Mini-ribonuclease 3, an RNA-processing enzyme from Eubacteriales, offers a binder a difficult surface at this site. Two helices present a crowd of acidic side chains, broken up by a couple of arginines, a few small polar groups and only a little exposed grease. A binder has to satisfy the charges without adding to the repulsion, and still find something nonpolar to press against.

The target's sequence: MMIPIPPEDIREVPTSVLAYVGDAVYELYVRMHIVSRFGGQSGVLHKKAVHYVSAPAQAQAIRTLHDELSEEEQNVFRRGKNGHQGSMAKNASPADYKYATGLETLIGYLYLSGKEERMEDLIRRIIAILEENE

The binder is a nanobody, a single antibody domain that makes most of its contacts through three loops, CDR1 to CDR3. Residues are numbered straight along each chain, not by an antibody scheme. The starting nanobody: QVQLVESGGGLVQPGGSLRLSCVASGFSISGAYMNWFRQAPGKEREFVAGVLSKSGKTYYADSVKGRFTVSRDDAKNTVYLQMNSLKPEDTGVYYCKRYDFETLTTLWGQGTQVTVSS

Backbone model:
Amino acid sequence: MMIPIPPEDIREVPTSVLAYVGDAVYELYVRMHIVSRFGGQSGVLHKKAVHYVSAPAQAQAIRTLHDELSEEEQNVFRRGKNGHQGSMAKNASPADYKYATGLETLIGYLYLSGKEERMEDLIRRIIAILEENE
Amino acid sequence: QVQLVESGGGLVQPGGSLRLSCVASGFSISGAYMNWFRQAPGKEREFVAGVLSKSGKTYYADSVKGRFTVSRDDAKNTVYLQMNSLKPEDTGVYYCKRYDFETLTTLWGQGTQVTVSS
């Protein structure tokens, strides 16, 4: 298990690094959820994952949850959303990509600062919201 | 034409109970994530409770868990907030909020005042 970064050090972690970690952590939780929900038959699992991990999906989830976030969490999300982003190769709209990056930044922040219970609650809520739109 | 109207607020003593209602008109709440927020004087609006449409899952701010219960009655186009064991810090204007997953739009109600005071 990764040792959490101390709070004062986490403030100096670039948002791109937070998003990098958050992307991986979120995908892990999504994959575990998909296996639990749809079983271990591998033929369709990758298609199921897109419903949760795509930039439009992530953007929809965080737009839904934004007002529920604490002030600290909203600030972290905003830093990630508004950070420098040079990716023009994505197939998502610029707005969706920014929102998705902000969400990944927040998840990375929660993970690396040792706030795993809050992070898991947030991810469960994201999944529940996305399944409302099936 | 589209609106959310909250009611049921009032003055109550600490330890008391109130039940808030939020009636939607001009649209169906079916398919919408319905929330309650509150705002104390001089403070930002804060999340209180939410209820999803299909799953019916509920969520609560830590400050109200165990004391408040959110529910919905889609047939009556109404969302409720049962508030028990009320405390002075629960004082504020309570707002109903709709987030519609299909239209990606947010609608706020006008609010109902709740005052918890001896």
């Amino acid at each position: 298990m990764m040792i959490p970064i101390p709070p004062e050090d986490i403030r100096e972690v670039p948002t791109s690094v937070l998003a990098y970690v958050g992307d991986a952590v979120y995908e892990l939780y999504v994959r575990m959820h998909i296996v639990s929900r749809f079983g271990g038959q591998s033929g369709v699992l990758h298609k199921k994952a897109v419903h949760y991990v795509s930039a439009p999906a992530q953007a929809q989830a965080i737009r839904t949850l934004h007002d529920e976030l604490s002030e600290e969490e909203q600030n972290v999300f905003r830093r990630g959303k508004n950070g420098h982003q040079g990716s023009m190769a994505k197939n998502a709209s610029p707005a969706d990509y920014k929102y998705a990056t902000g969400l990944e930044t927040l998840i990375g922040y929660l993970y690396l600062s040792g706030k795993e219970e809050r992070m898991e609650d947030l991810i469960r809520r994201i999944i529940a919201i996305l399944e409302e739109n099936e | 034409q589209v609106q959310l109207v909250e009611s049921g607020g009032g003055l109550v003593q600490p330890g008391g109970s109130l039940r808030l209602s939020c009636v939607a008109s001009g649209f169906s709440i079916s398919g919408a994530y319905m929330n309650w927020f509150r705002q104390a004087p001089g403070k930002e609006r804060e999340f209180v409770a939410g209820v999803l449409s299909k799953s019916g899952k509920t969520y609560y701010a830590d400050s109200v868990k165990g004391r408040f219960t959110v529910s919905r009655d889609d047939a009556k186009n109404t969302v409720y907030l049962q508030m028990n064991s009320l405390k002075p810090e629960d004082t504020g204007v309570y707002y109903c909020k709709r987030y519609d997953f299909e239209t990606l739009t947010t609608l706020w109600g006008q609010g109902t005042q709740v005052t918890v005071s001896s």

Structures and outcomes here are all computed, not measured: each effect comes from comparing how a structure prediction model scored the interfaces.

In the starting model, Tyr33 in CDR1 lay against the target's Thr64 and Glu68 and hydrogen-bonded to Glu68 and Arg125. CDR2 gathered around the target's Glu132, while in CDR3 Lys97 formed a salt bridge with Asp67 and Phe101 sat against Ile129, Glu132 and Asn133. Each design below was compared with the current lead, which changed only when a design beat it.

The first design combined Tyr33Asn + Lys54Asn + Tyr99Leu. Tyr33 had the contacts just described, Lys54 held Glu132 through hydrogen bonds from both its backbone and its side chain, and Tyr99 rested on Thr64. By the model, this design was far less likely to bind, and the start remained the lead. None of the three new residues could be placed with confidence. Asparagine is smaller than tyrosine and lacks its ring, which may have cost contact at 33, but the three effects cannot be separated.

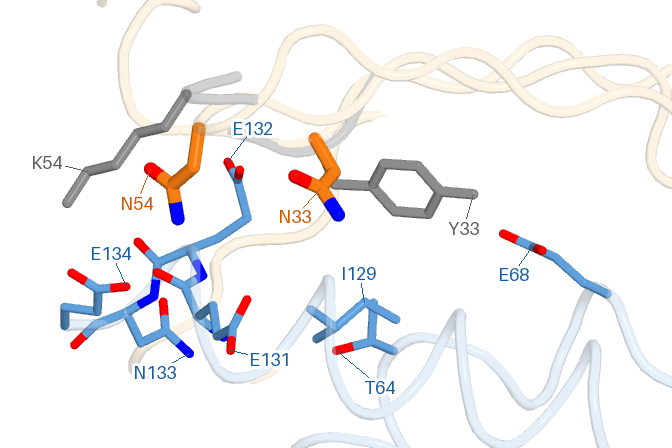
Tyr33Asn and Lys54Asn laid onto the earlier design's pose, with the old side chains in gray, the new ones in orange and target residues including Thr64, Glu68 and Glu132 in blue. In every panel, a dashed line is a polar contact in that particular model; some don't hold up in repeat predictions, and the text doesn't count them.

Next came Ser53Thr + Glu102Ala. Ser53, in CDR2, made a backbone hydrogen bond to the target's Glu132; Glu102, in CDR3, had no steady contact. The pair was predicted to boost binding and became the current lead. Thr53 kept the same backbone bond and Ala102 still touched nothing steadily, so the contacts don't explain the gain. Removing a negative charge near an acidic surface may have helped.

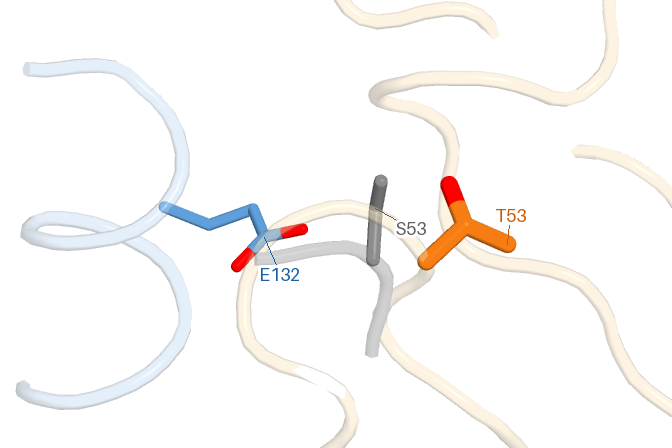
Ser53Thr beside the target's Glu132.

Tyr33Asn + Tyr59Leu followed. Tyr33 still bridged Glu68 and Arg125, and Tyr59, in CDR2, lay against Arg125. The change was expected to hurt badly, so the lead stayed. Neither new side chain had a reliable position. Both mutations removed an aromatic ring close to Arg125, a possible reason for the loss, though this design alone cannot say which one mattered.

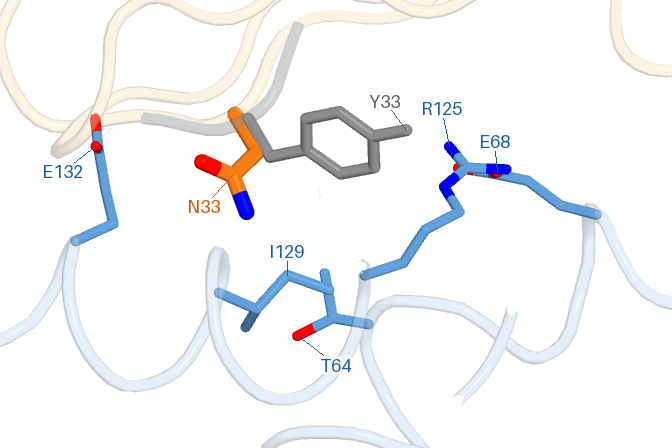
Tyr33Asn laid onto the earlier design's pose, near the target's Thr64, Glu68 and Arg125.

The next design carried Lys57Ala + Phe101Lys. Lys57 only grazed the target's Ala128, whereas Phe101 now nestled against Thr64, Ile129 and Asn133. Predicted binding diminished sharply, and the lead was kept. The model gave no trustworthy placement for either replacement. A charged lysine is a poor substitute for a nonpolar ring beside Ile129, which is the likelier source of trouble.

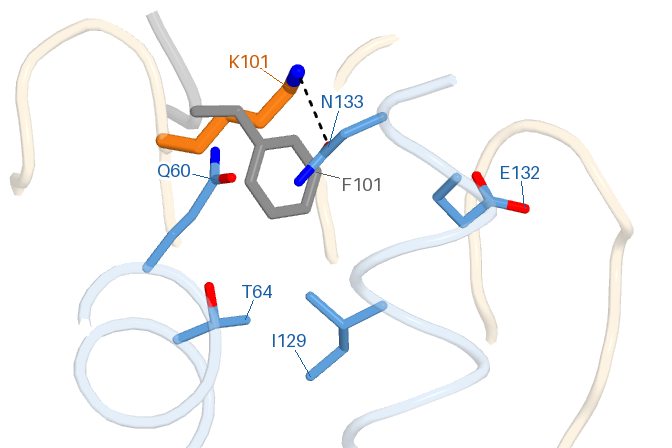
Phe101Lys among the target's Gln60, Thr64, Ile129, Glu132 and Asn133.

Ser55Asp + Leu104Ile came after that. Ser55 hydrogen-bonded to Glu132 through both backbone and side chain, while Leu104, in CDR3, had no lasting contact. By the model this version was much less likely to bind, and it was dropped. Its contacts could not be read with confidence. An aspartate at 55 would set one negative charge against another at Glu132, a plausible cause, though Leu104Ile was changed too.

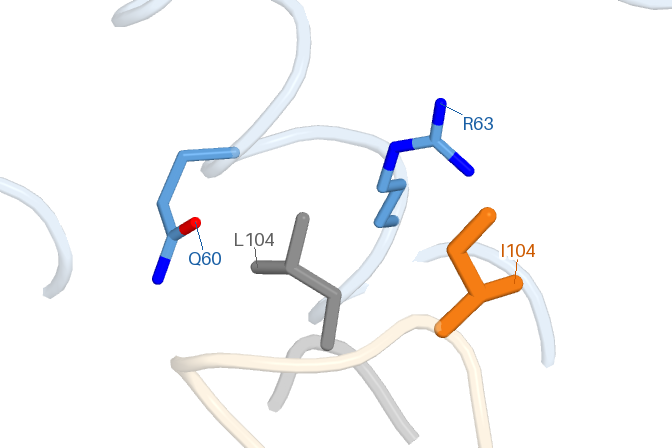
Leu104Ile laid onto the earlier design's pose, near the target's Gln60 and Arg63.

Leu104Asn was then tried by itself, starting from the same leucine with no steady partner. It was more likely to bind, by the model, and was carried forward as the new lead. Asn104 formed a hydrogen bond to the target's Gln60. With only one mutation the credit is clear, and a polar side chain probably suits this polar neighbor better than leucine did.

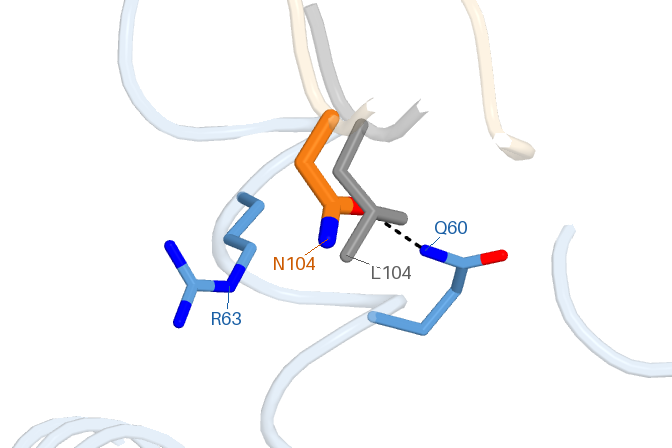
Leu104Asn near the target's Gln60 and Arg63.

Asn35Ser + Tyr99Phe + Phe101Ile changed three positions at once. Asn35 brushed Glu68, Tyr99 lay against Arg63 and Thr64, and Phe101 kept its contacts with Thr64, Ile129 and Asn133. Together they were expected to help, and this design took over as the lead. Ser35 lost its slight contact and Phe99 kept both of its neighbors. Ile101 gained a backbone hydrogen bond to Gln60 and sat against Gln60, Ile129 and Glu132, while Asn104 gave up its own bond to Gln60. The compact, nonpolar isoleucine may suit Ile129, but the gain belongs to the trio.

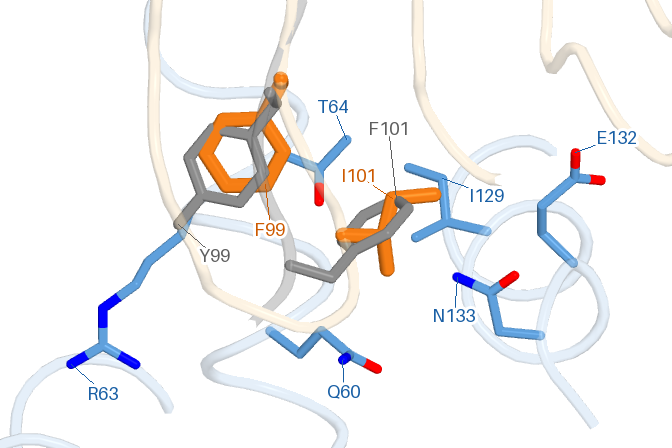
Phe101Ile and Tyr99Phe with the target's Gln60, Arg63, Thr64 and Ile129.

Tyr33Asp + Ile101Val returned to two contact residues: Tyr33, between Glu68 and Arg125, and Ile101, in the setting just described. The model predicted a large loss of binding, leaving the lead in place. Neither residue settled into a dependable position. Asp33 would bring a negative charge toward Glu68, probably a worse problem than trimming isoleucine to valine, although the two were not tested apart.

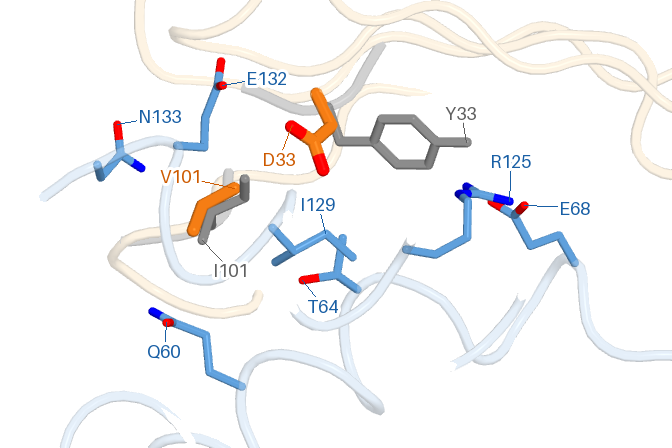
Ile101Val and Tyr33Asp laid onto the earlier design's pose, near the target's Gln60, Glu68, Arg125 and Ile129.

Leu52Met + Lys54Arg + Phe99Asn came next. Leu52, in CDR2, covered Ala128 and Glu132; Lys54 held Glu132 by a backbone hydrogen bond and close contact; Phe99 touched Arg63 and Thr64. Predicted binding was about unchanged, so the lead stayed. Met52 shifted to Ile129 and Glu132, Arg54 kept its hold on Glu132 and added a hydrogen bond to Asn133, and Asn99 kept Thr64 but lost Arg63. Gains and losses may have offset one another.

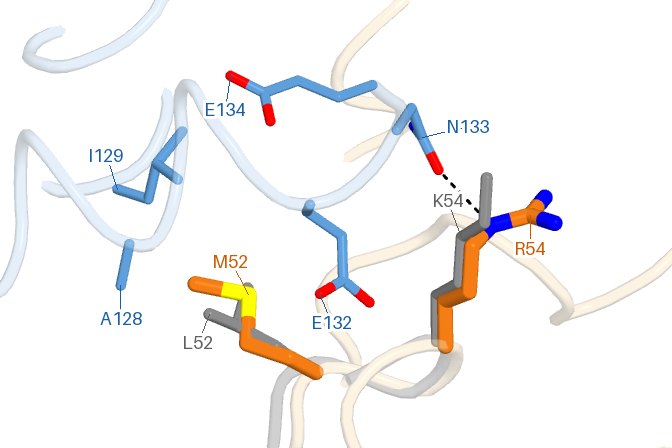
Lys54Arg and Leu52Met near the target's Ala128, Ile129, Glu132 and Asn133.

Tyr33Asn + Phe99Asn put asparagine at two aromatic positions, one bonded to Glu68 and Arg125, the other resting on Arg63 and Thr64. This was expected to hurt severely, and the lead held. No firm contacts could be assigned to either asparagine. Since Asn99 had just been tolerated in other company, suspicion falls more on losing Tyr33.

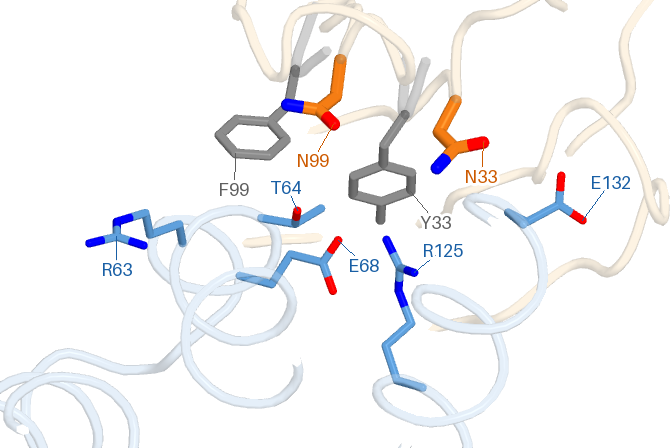
Tyr33Asn and Phe99Asn near the target's Arg63, Thr64, Glu68 and Arg125.

Leu52Tyr + Ala102Leu enlarged two side chains. Leu52 lay over Ala128 and Glu132, and Ala102 made only fleeting contact with Gln60 and Asn133. The result was far less likely to bind, by the model, and was set aside. The new residues had no reliable placement. Extra bulk may not fit here, but the design does not show which position objected.

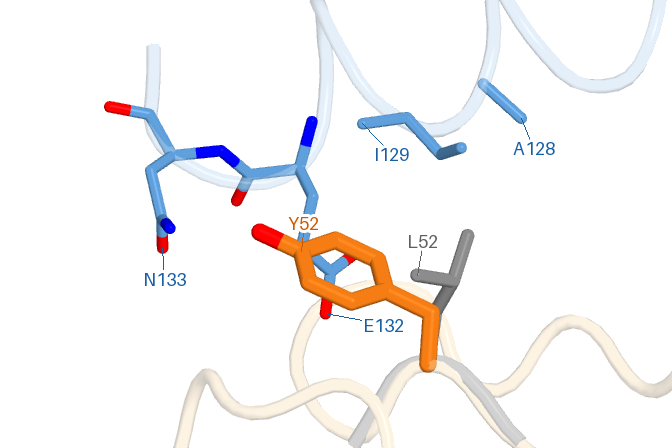
Leu52Tyr laid onto the earlier design's pose, near the target's Ala128, Ile129, Glu132 and Asn133.

Tyr33Val + Leu52Pro + Tyr59Val altered three contacts: Tyr33 with Thr64, Glu68 and Arg125, Leu52 with Ala128 and Glu132, and Tyr59 with Arg125. Binding was predicted to fall steeply; the lead was unchanged. The model was unsure of all three replacements. Valine's side chain cannot hydrogen-bond as Tyr33's did, one likely contributor among several.

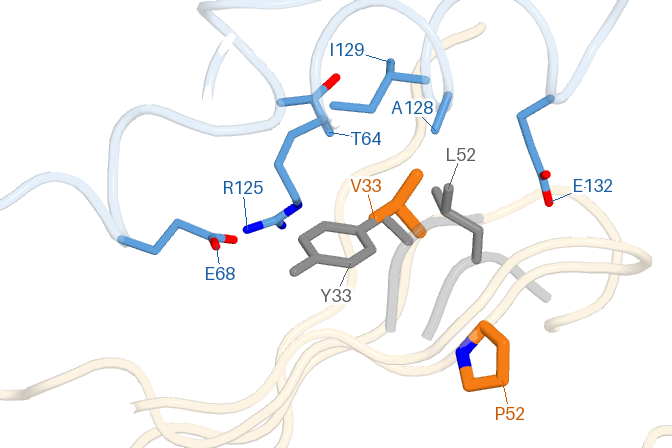
Tyr33Val and Leu52Pro laid onto the earlier design's pose, near the target's Glu68, Arg125, Ala128 and Glu132.

Ala32Thr + Ser55Phe + Tyr59Val followed. Ala32 had no steady contact, Ser55 held Glu132 through backbone and side chain, and Tyr59 leaned on Arg125. The combination was expected to be strongly harmful and was not carried forward. Again, none of the new contacts could be trusted. Phenylalanine cannot replace serine's side-chain hydrogen bond to Glu132, which may account for part of the damage.

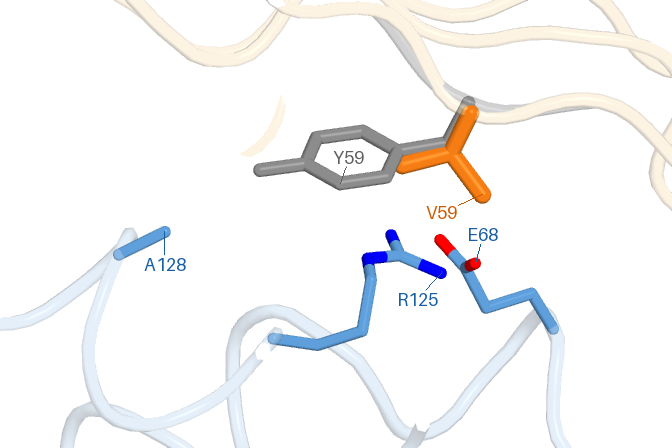
Tyr59Val laid onto the earlier design's pose, near the target's Glu68, Arg125 and Ala128.

Tyr59Leu was then tested alone, replacing the ring that lay against Arg125. It made essentially no difference to predicted binding, and the lead stayed as it was. Leu59 still covered Arg125. Elsewhere, Lys57 gained a salt bridge with Glu131 and Tyr60 a backbone hydrogen bond to Arg125, while Tyr33 lost its bond to Arg125. Those gains may have compensated for the loss.

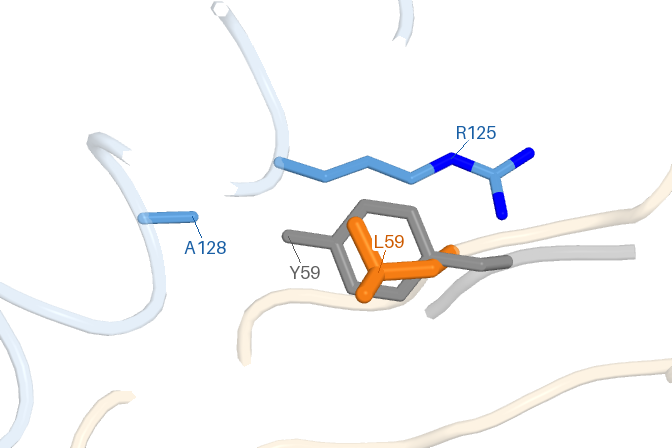
Tyr59Leu near the target's Arg125 and Ala128.

Gly31Asp + Leu52Ile paired a CDR1 glycine that had no steady contact with the leucine covering Ala128 and Glu132. By the model, binding became much less likely, so the lead remained. Neither replacement was confidently positioned. Asp31 adds a negative charge near an acidic target, a possible cause, but the branched isoleucine could also be at fault.

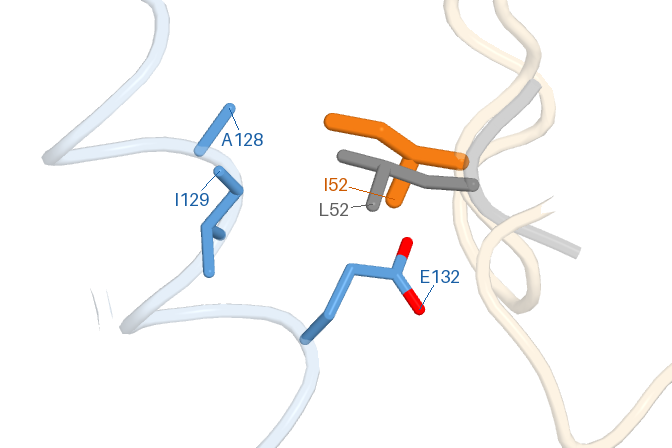
Leu52Ile near the target's Ala128, Ile129 and Glu132.

Tyr33Phe + Phe99Leu made two conservative-looking swaps, at the tyrosine bonded to Glu68 and Arg125 and at the phenylalanine against Arg63 and Thr64. Predicted binding dropped heavily, and the lead was retained. This time the contacts were legible: Phe33 touched only Glu68, with both hydrogen bonds gone, and Leu99 kept Thr64 but not Arg63. Losing the tyrosine's hydroxyl is the likelier reason, because Asn99 had also lost Arg63 without overall harm.

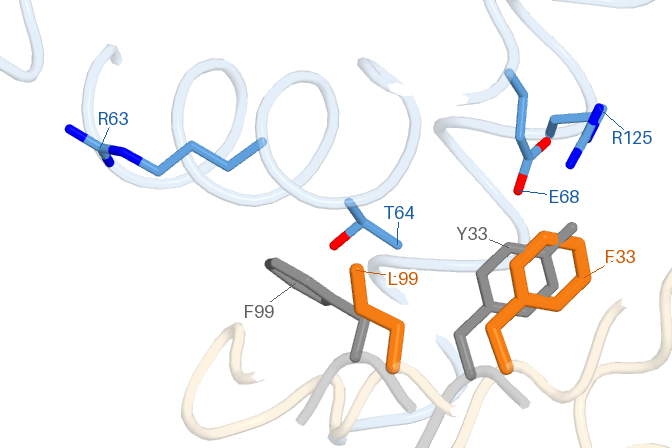
Tyr33Phe and Phe99Leu near the target's Arg63, Thr64, Glu68 and Arg125.

Tyr33Ser + Leu52Glu replaced the same tyrosine, with its bonds to Glu68 and Arg125, and the leucine over Ala128 and Glu132. The model expected this to hurt greatly, and the lead was not replaced. The new side chains had no dependable contacts. Glu52 would place a negative charge near Glu132, while Ser33 is far smaller than tyrosine; either could contribute.

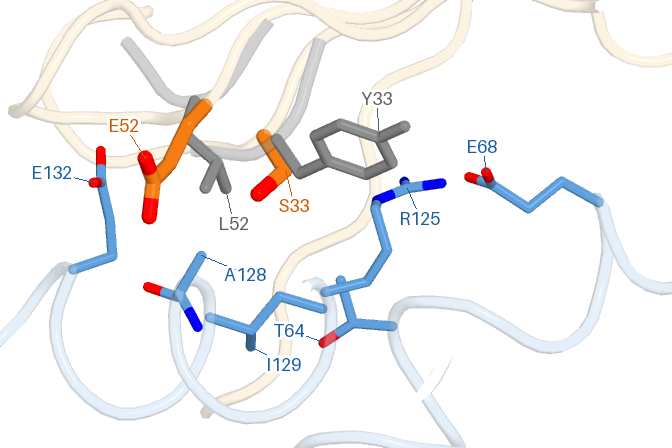
Tyr33Ser and Leu52Glu laid onto the earlier design's pose, near the target's Glu68, Arg125, Ala128 and Glu132.

The best design overall was therefore the one that brought in Asn35Ser + Tyr99Phe + Phe101Ile on top of Ser53Thr, Glu102Ala and Leu104Asn. By the model it is far more likely to bind than the start. Its sequence: QVQLVESGGGLVQPGGSLRLSCVASGFSISGAYMSWFRQAPGKEREFVAGVLTKSGKTYYADSVKGRFTVSRDDAKNTVYLQMNSLKPEDTGVYYCKRFDIATNTTLWGQGTQVTVSS

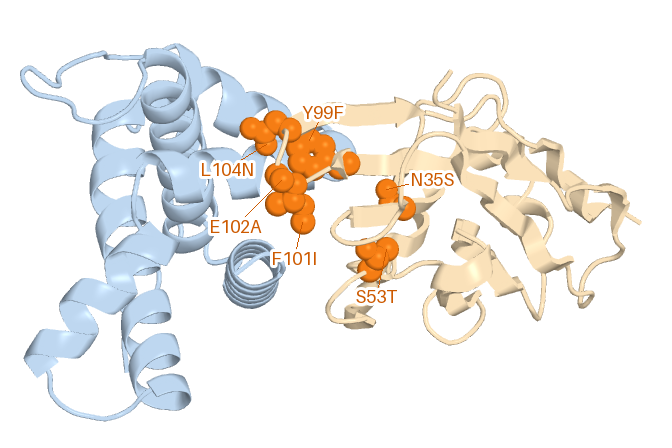
The whole final complex, with the target in pale blue, the binder in pale orange and the side chains that differ from the start as orange spheres.

What does this target want from a binder? Above all, the predictions favor a tyrosine at binder position 33, where a ring and a hydroxyl together meet Thr64, Glu68 and Arg125. Asparagine, aspartate, valine, serine and phenylalanine all appeared there in designs that fared far worse. Each had company, but Leu59 proved neutral alone and Asn99 was tolerated elsewhere, which strengthens the case for Tyr33.

Around Glu132, they favor a small hydrogen-bonding serine at 55 and an unbranched nonpolar side chain at 52: leucine served well and methionine was tolerated, while isoleucine, tyrosine, proline and glutamate appeared only in losing combinations. A positive residue, lysine or arginine, suits 54. Threonine at 53 came with a gain, shared with Ala102.

In CDR3, isoleucine at 101 looks well matched to Ile129, and lysine there looks risky. Phenylalanine or tyrosine fits 99, though asparagine was tolerated in one combination. Asparagine at 104 has the clearest support, since it improved the prediction alone. Position 59 is more forgiving, accepting tyrosine or leucine. Lys97, paired with Asp67, was never varied, but its charge makes sense here.

The main thing to avoid is more negative charge facing Glu68 or Glu132: every design that added an acid was predicted to do far worse, though never with that change alone.